Fitting a small helical binder to a DUF4926 domain

A protein surface that mixes greasy and charged groups poses two problems at once. A binder gains by covering the hydrophobic side chains, but any polar group it buries along the way loses its water and needs a new partner. The site considered here, on a DUF4926 domain-containing protein from Planctomycetaceae, is such a surface, built mostly from strands and loops.

The target sequence is: MGKKASSTIKAGSNIQVKEGICVPEFPEISCEGWTGMVVEVRGKKVSERTYILEWDDETEQKMPAAYKSQCEEQGLFFKMACLPGDALTLLEG

The starting minibinder, 64 residues long, is: MLSIEELFKMYGEKIKNSKPEDALSLFEEMKKEADAYSDEEFIANSLLFGAAYQKAKEKLALLQ

The predicted pose of the binder on its target:
């Protein structure tokens, strides 16, 4: 059975990244506990969906300076990410 | 066939050079073309996707 009973992550959902998850492009950088909002859901099957996220300002402020510098050097936008659903926890407001 | 990295870079430049009213359609076109790539490829290049997103957002801000 799925991990959550009735809650579904969708565009506009607030989420928090689960324990042990790292930034896919920079696996040395933990994104555990980062929070943000889902901008878009990719894919049709619930078990295979991925989620385009915008990190919130609090997360941006706590990101390691080295990570931000690496992104800027490579023309990458550190305030956005895409993660699979099993990396995310839906936050209740 | 372009790599997803090359696709996102190409669209980032197209959006940067576009008229503001065209930025959203270019960004949507990029997303549609990205559907030909795997989720793993997309996830591993999501920060570059974000760079194109930022350029589109900056263009749209010019429409007042």
């Amino acid at each position: 059975m799925g991990k959550k009973a009735s809650s579904t992550i969708k565009a506009g959902s607030n989420i928090q990244v689960k324990e042990g998850i790292c930034v896919p492009e920079f696996p040395e950088i933990s994104c555990e506990g980062w929070t943000g909002m889902v901008v878009e859901v990719r894919g049709k099957k619930v078990s295979e969906r991925t989620y385009i996220l915008e990190w919130d300002d609090e997360t941006e402020q706590k990101m390691p300076a080295a990570y931000k510098s690496q992104c800027e050097e490579q023309g990458l936008f550190f305030k956005m990410a895409c993660l699979p659903g099993d990396a995310l926890t839906l936050l209740e407001g | 066939m372009l790599s997803i990295e090359e696709l996102f870079k190409m669209y980032g430049e197209k959006i940067k050079n576009s008229k503001p009213e065209d930025a959203l359609s270019l960004f949507e076109e990029m997303k549609k073309e990205a559907d030909a790539y795997s989720d793993e490829e997309f996830i591993a290049n999501s920060l570059l996707f974000g760079a194109a997103y930022q350029k589109a957002k900056e263009k749209l801000a010019l429409l007042q």

Every structure and outcome here comes from computation, and none has been confirmed by experiment.

At the start, the binder's third helix makes most of the contacts. Its F42, I43 and F49 lie against the target's strands, while S46, L47, L48 and Q54 reach the loops. From the second helix, K31 and D35 form salt bridges with target E40 and R42, respectively. Each new design is made from the best one so far, called the parent, and compared with it.

The predicted consequence of L48Q for complex formation is a loss. Leucine at this third-helix position rests on target L76, and glutamine does too. The contact survives, but a polar amide is probably a poorer neighbour for that hydrophobic loop residue.

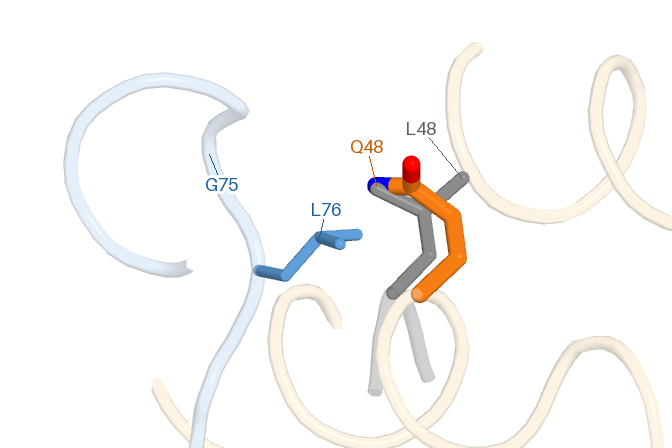
L48Q near target G75 and L76, with the old side chain in gray, the new one in orange and target residues in blue. Only one of the repeated predictions is pictured each time, with dashes for its possible hydrogen bonds; the text counts only contacts that most of the models share.

For the L47P design, we'd expect binding to be far weaker than the parent's. Binder L47 nestles among target E25, F26, Y67 and L76, and its backbone hydrogen bonds to E25 and F77. With proline, the binder cannot be placed reliably at all. Proline lacks an amide hydrogen and restricts the backbone, so it plausibly disrupts that bonding.

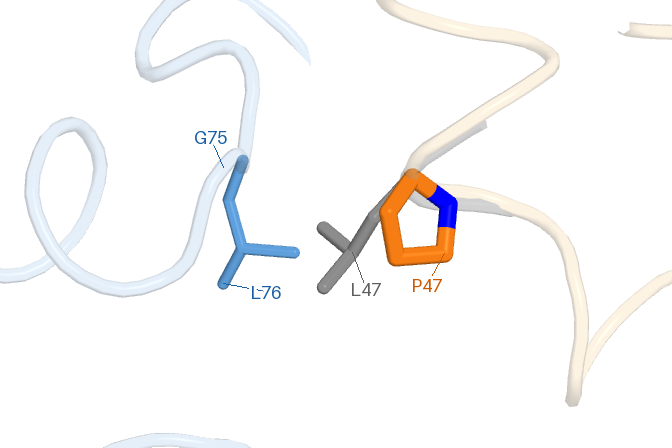
L47P near target G75 and L76, with the old binder overlaid on the new pose.

Q54K is expected to strengthen the complex, and this design becomes the parent. Both glutamine and lysine, further along the third helix, lean on target F77. Lysine's long hydrocarbon stem and positive tip may suit an aromatic ring better, though the contacts alone don't explain the gain.

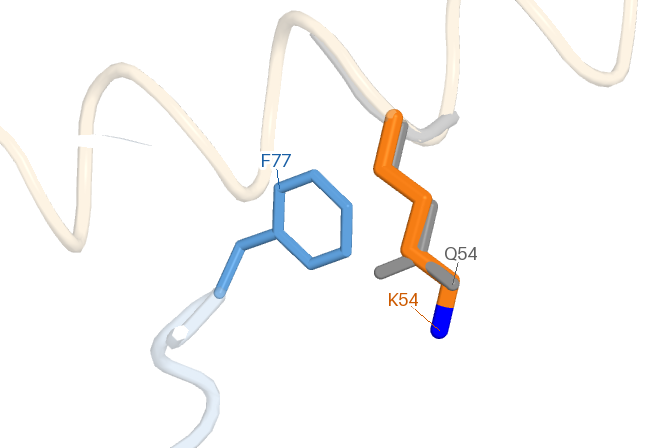
Q54K beside target F77.

Swap in S46H and the binder is predicted to hold on much more weakly. Binder S46 tucks against target A81 and C82, hydrogen bonding to E25 and to the backbone of C82. Histidine keeps the bonds to E25 and reaches target P24, but loses the bond to C82. A small hydroxyl seems to fit here in a way the larger ring cannot.

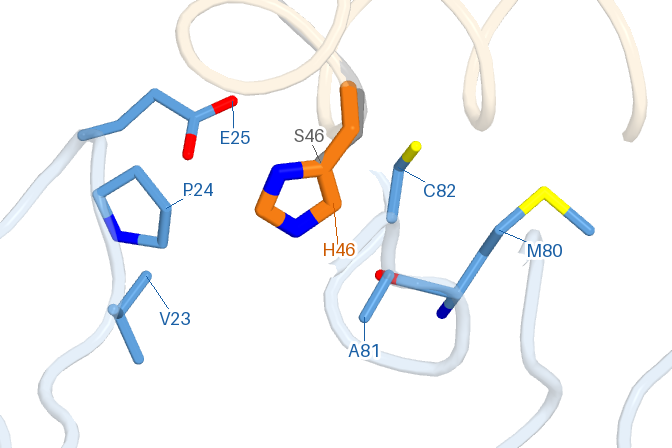
S46H among target V23, P24, E25, M80, A81 and C82.

The modelled affinity with L47Y trails the parent's by a wide margin. Leucine's packing and its backbone bonds to target E25 and F77 disappear, leaving tyrosine just grazing G75 and L76. The binder shifts, gaining contacts at target V39 and R42 while giving up others at P24, T50 and C82. The rigid ring is probably too bulky for leucine's niche.

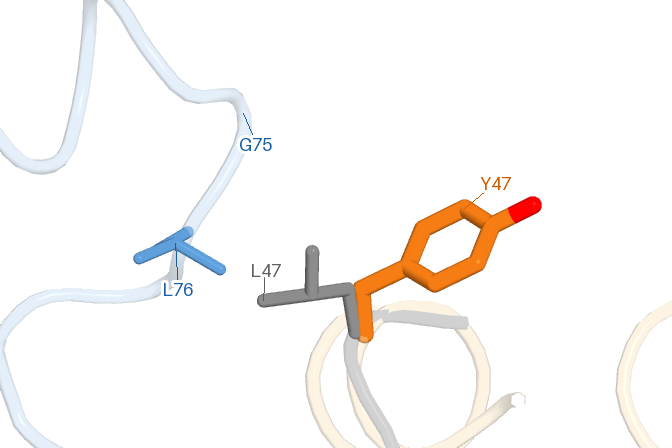
L47Y near target G75 and L76, with the old binder overlaid on the new pose.

With F42E+L48M on the binder, predicted binding is sharply down. Binder F42 lies across target R42, I52 and C82. Glutamate forms a salt bridge with R42 and a hydrogen bond to target T50, but leaves I52 and C82, and binder D39 loses the salt bridge it makes to R42 in the parent. Methionine at 48 still touches target L76. The lost hydrophobic cover is the likelier cause, although this pair cannot separate the replacements.

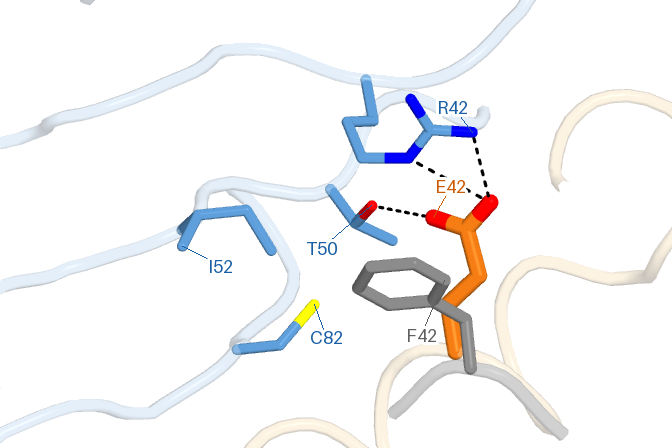
F42E with target R42, T50, I52 and C82.

For F42Y+Y53E, the computed result is a large loss in binding. Tyrosine at 42 keeps only target R42 of phenylalanine's partners. Glutamate at 53 still touches target M80 but drops the hydrogen bond to target E54, and binder D39 again loses its salt bridge. An added hydroxyl may suit the hydrophobic patch poorly, and an acid near target E54 may be repelled, so either replacement could be responsible.

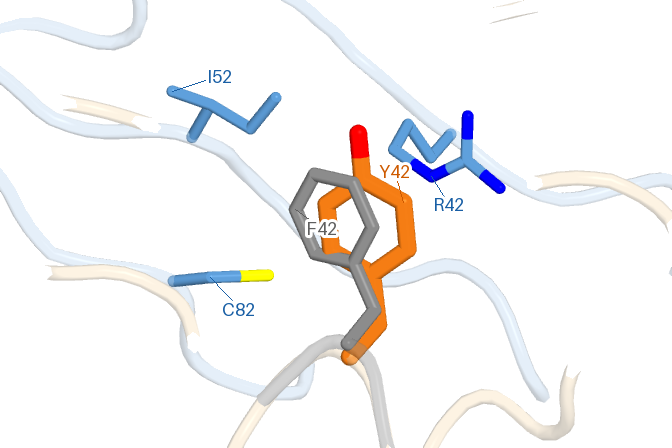
F42Y with target R42, I52 and C82.

For the A44S+K54V design, we'd expect weaker binding than the parent's. Binder position 44 only brushes target E25, as alanine or as serine. Valine at 54 still meets target F77, but without lysine's reach or charge. That would fit a preference for lysine beside the ring, though a cost from serine cannot be excluded.

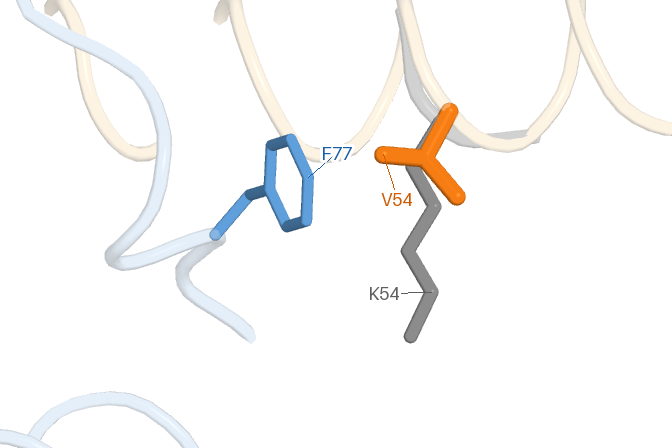
K54V beside target F77.

I43M is expected to tighten the complex, and it joins Q54K in the parent. Isoleucine contacts target P24, T50 and C82, whereas methionine keeps T50 and C82 and trades P24 for L83. Its flexible, unbranched chain may settle more comfortably along the target's strand.

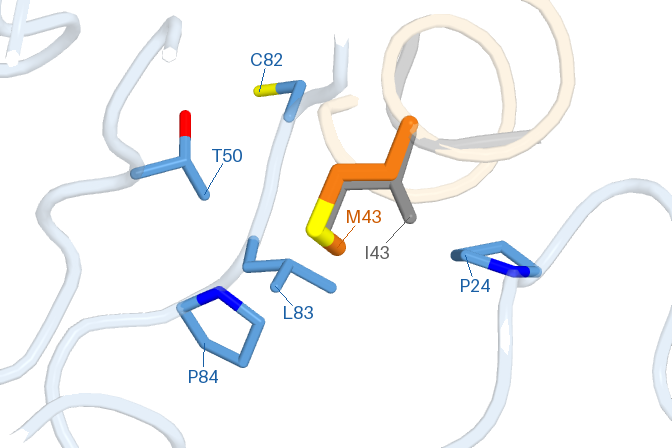
I43M among target P24, T50, C82, L83 and P84.

Swap in F42E alone and the model gives a much weaker binder. Glutamate again pairs with target R42, while the packing on I52 and C82 and the salt bridge from binder D39 are lost. This replacement is therefore damaging by itself. It seems merely to exchange one partner of the arginine for another while uncovering hydrophobic surface.

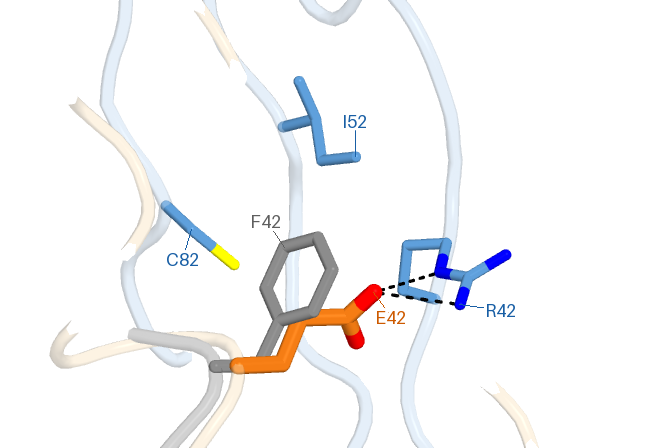
F42E with target R42, I52 and C82.

The affinity predicted for F42D falls far below the parent's. Aspartate also bridges to target R42 without covering I52 or C82. Binder D39 loses its contacts with target R42 and T50 and ends up near the like-charged target E48. A shorter acid appears to be no better a substitute for the ring.

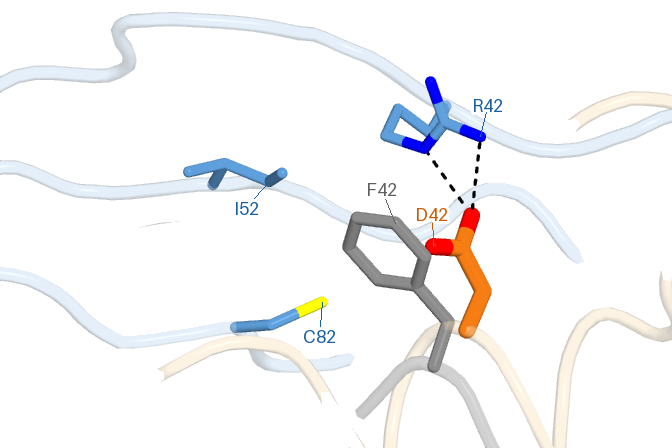
F42D with target R42, I52 and C82.

With S46W on the binder, computed binding drops steeply. Tryptophan spreads over target I52, M80, A81 and C82, but makes none of serine's hydrogen bonds. The binder moves, pulling its F42 off target C82 and its M43 off target T50, and bringing its D35 close to another acid, target E40. The big ring probably wedges the interface out of register.

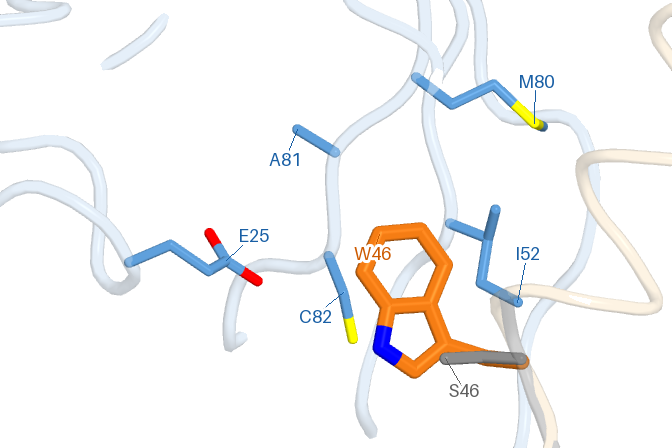
S46W among target E25, I52, M80, A81 and C82, with the old binder overlaid on the new pose.

The predicted effect of G12Y+L47Q on complex formation is a gain, and both replacements pass into the parent. Position 12, in the first helix, has no consistent target contact before or after. Glutamine at 47 preserves the backbone bonds to target E25 and F77 and the packing on E25, F26 and L76. It also exchanges a contact with target F78 for one with F77 and adds a hydrogen bond to target Y67. That bond is an appealing explanation, but an indirect contribution from G12Y remains possible.

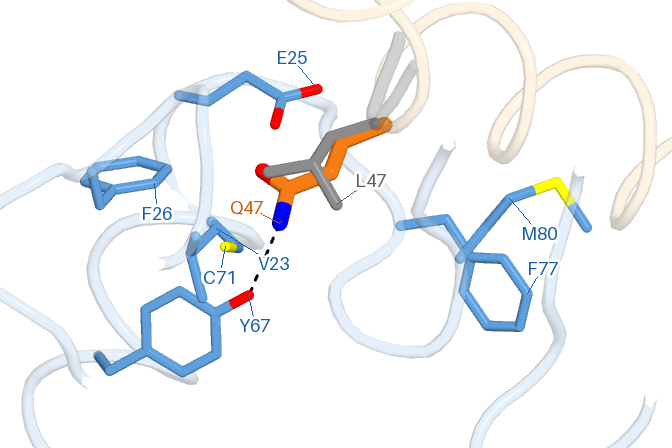
L47Q among target V23, E25, F26, Y67, C71, F77 and M80.

For the F42S design, we'd expect binding to fall well short of the parent's, a large loss. Serine scarcely reaches target R42 and leaves I52 and C82 altogether. Binder D39 lets go of target R42 and T50, and binder Q47 stops packing against target F77. Because serine is neutral, the trouble with the acids at 42 probably goes beyond their charge to the missing ring.

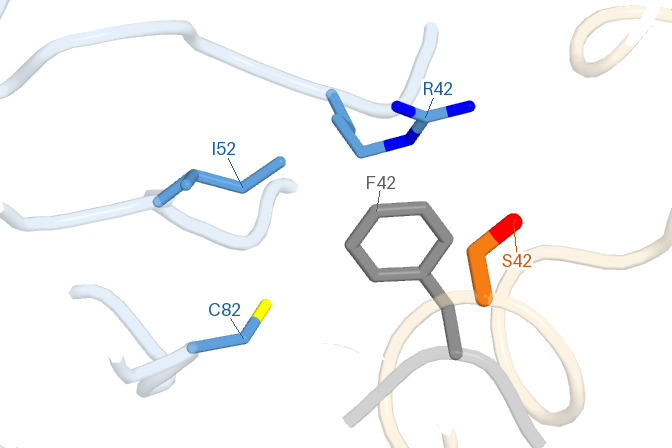
F42S with target R42, I52 and C82.

S46Y is expected to weaken the complex greatly. Tyrosine hydrogen bonds to target E25 and touches M80, A81 and C82, but the binder's backbone bond to E25 and the bond to the C82 backbone are gone. The binder shifts, separating its F42 from target C82 and its M43 from target L83. As with histidine and tryptophan, size looks like the obstacle.

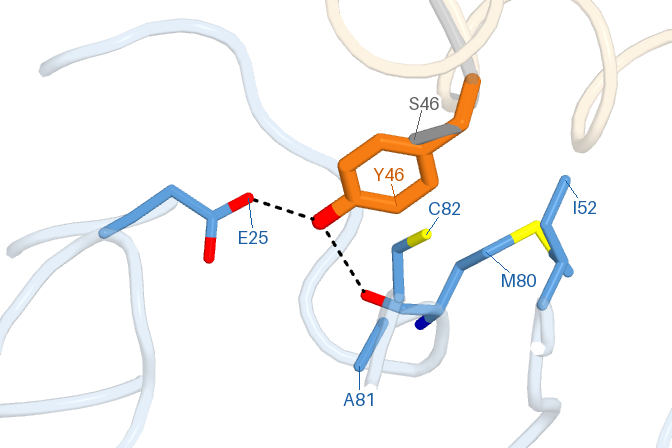
S46Y among target E25, I52, M80, A81 and C82, with the old binder overlaid on the new pose.

Swap in F49W and the design is predicted to bind about as well as the parent, which stays unchanged. Either ring rests on target I52 and M80. Elsewhere, binder Q47 gains a hydrogen bond to the M80 backbone, while binder K57 loses a salt bridge with target E54. There seems to be room for a larger aromatic here, with no net benefit.

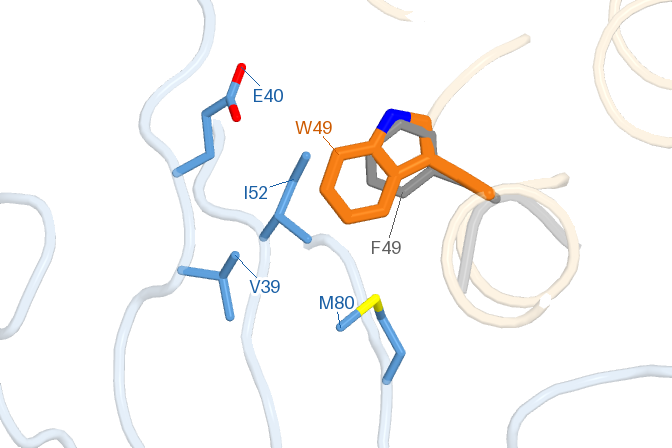
F49W with target V39, E40, I52 and M80.

The best design overall carries G12Y+I43M+L47Q+Q54K. It is predicted to bind far better than the starting binder, and its interface is modelled with confidence.

Its sequence is: MLSIEELFKMYYEKIKNSKPEDALSLFEEMKKEADAYSDEEFMANSQLFGAAYKKAKEKLALLQ

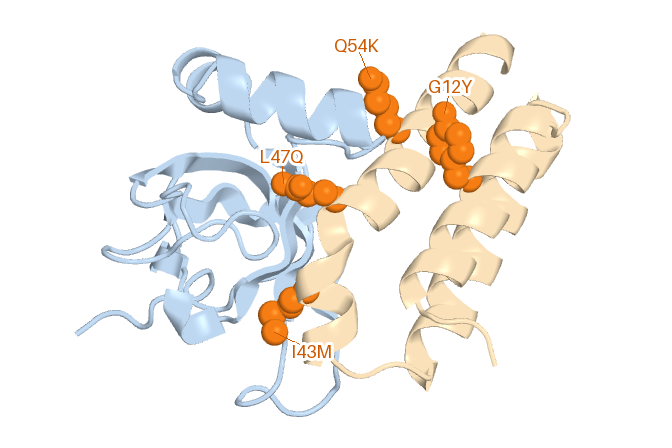
The final complex, with the target in pale blue, the binder in pale orange and the side chains from G12Y+I43M+L47Q+Q54K as orange spheres.

For this target, the predictions favor a helix that covers the hydrophobic strand surface and hydrogen bonds to the neighbouring loops. Binder positions 42, 46 and 47 appear to carry the interface. Position 42 does best with phenylalanine over target R42, I52 and C82, and position 46 with a small serine that bonds to target E25 and the C82 backbone. Position 47 suits a medium-sized side chain that leaves its backbone bonds intact, either leucine or a glutamine that can also bond to target Y67.

Around that core, the predictions favor methionine at binder position 43, leucine at 48, an aromatic ring at 49 and lysine at 54, with salt bridges retained to target E40, R42 and E54. They argue against bulky rings at 46, proline or tyrosine at 47, and trading the ring at 42 for a small or acidic side chain, even one that makes a new salt bridge.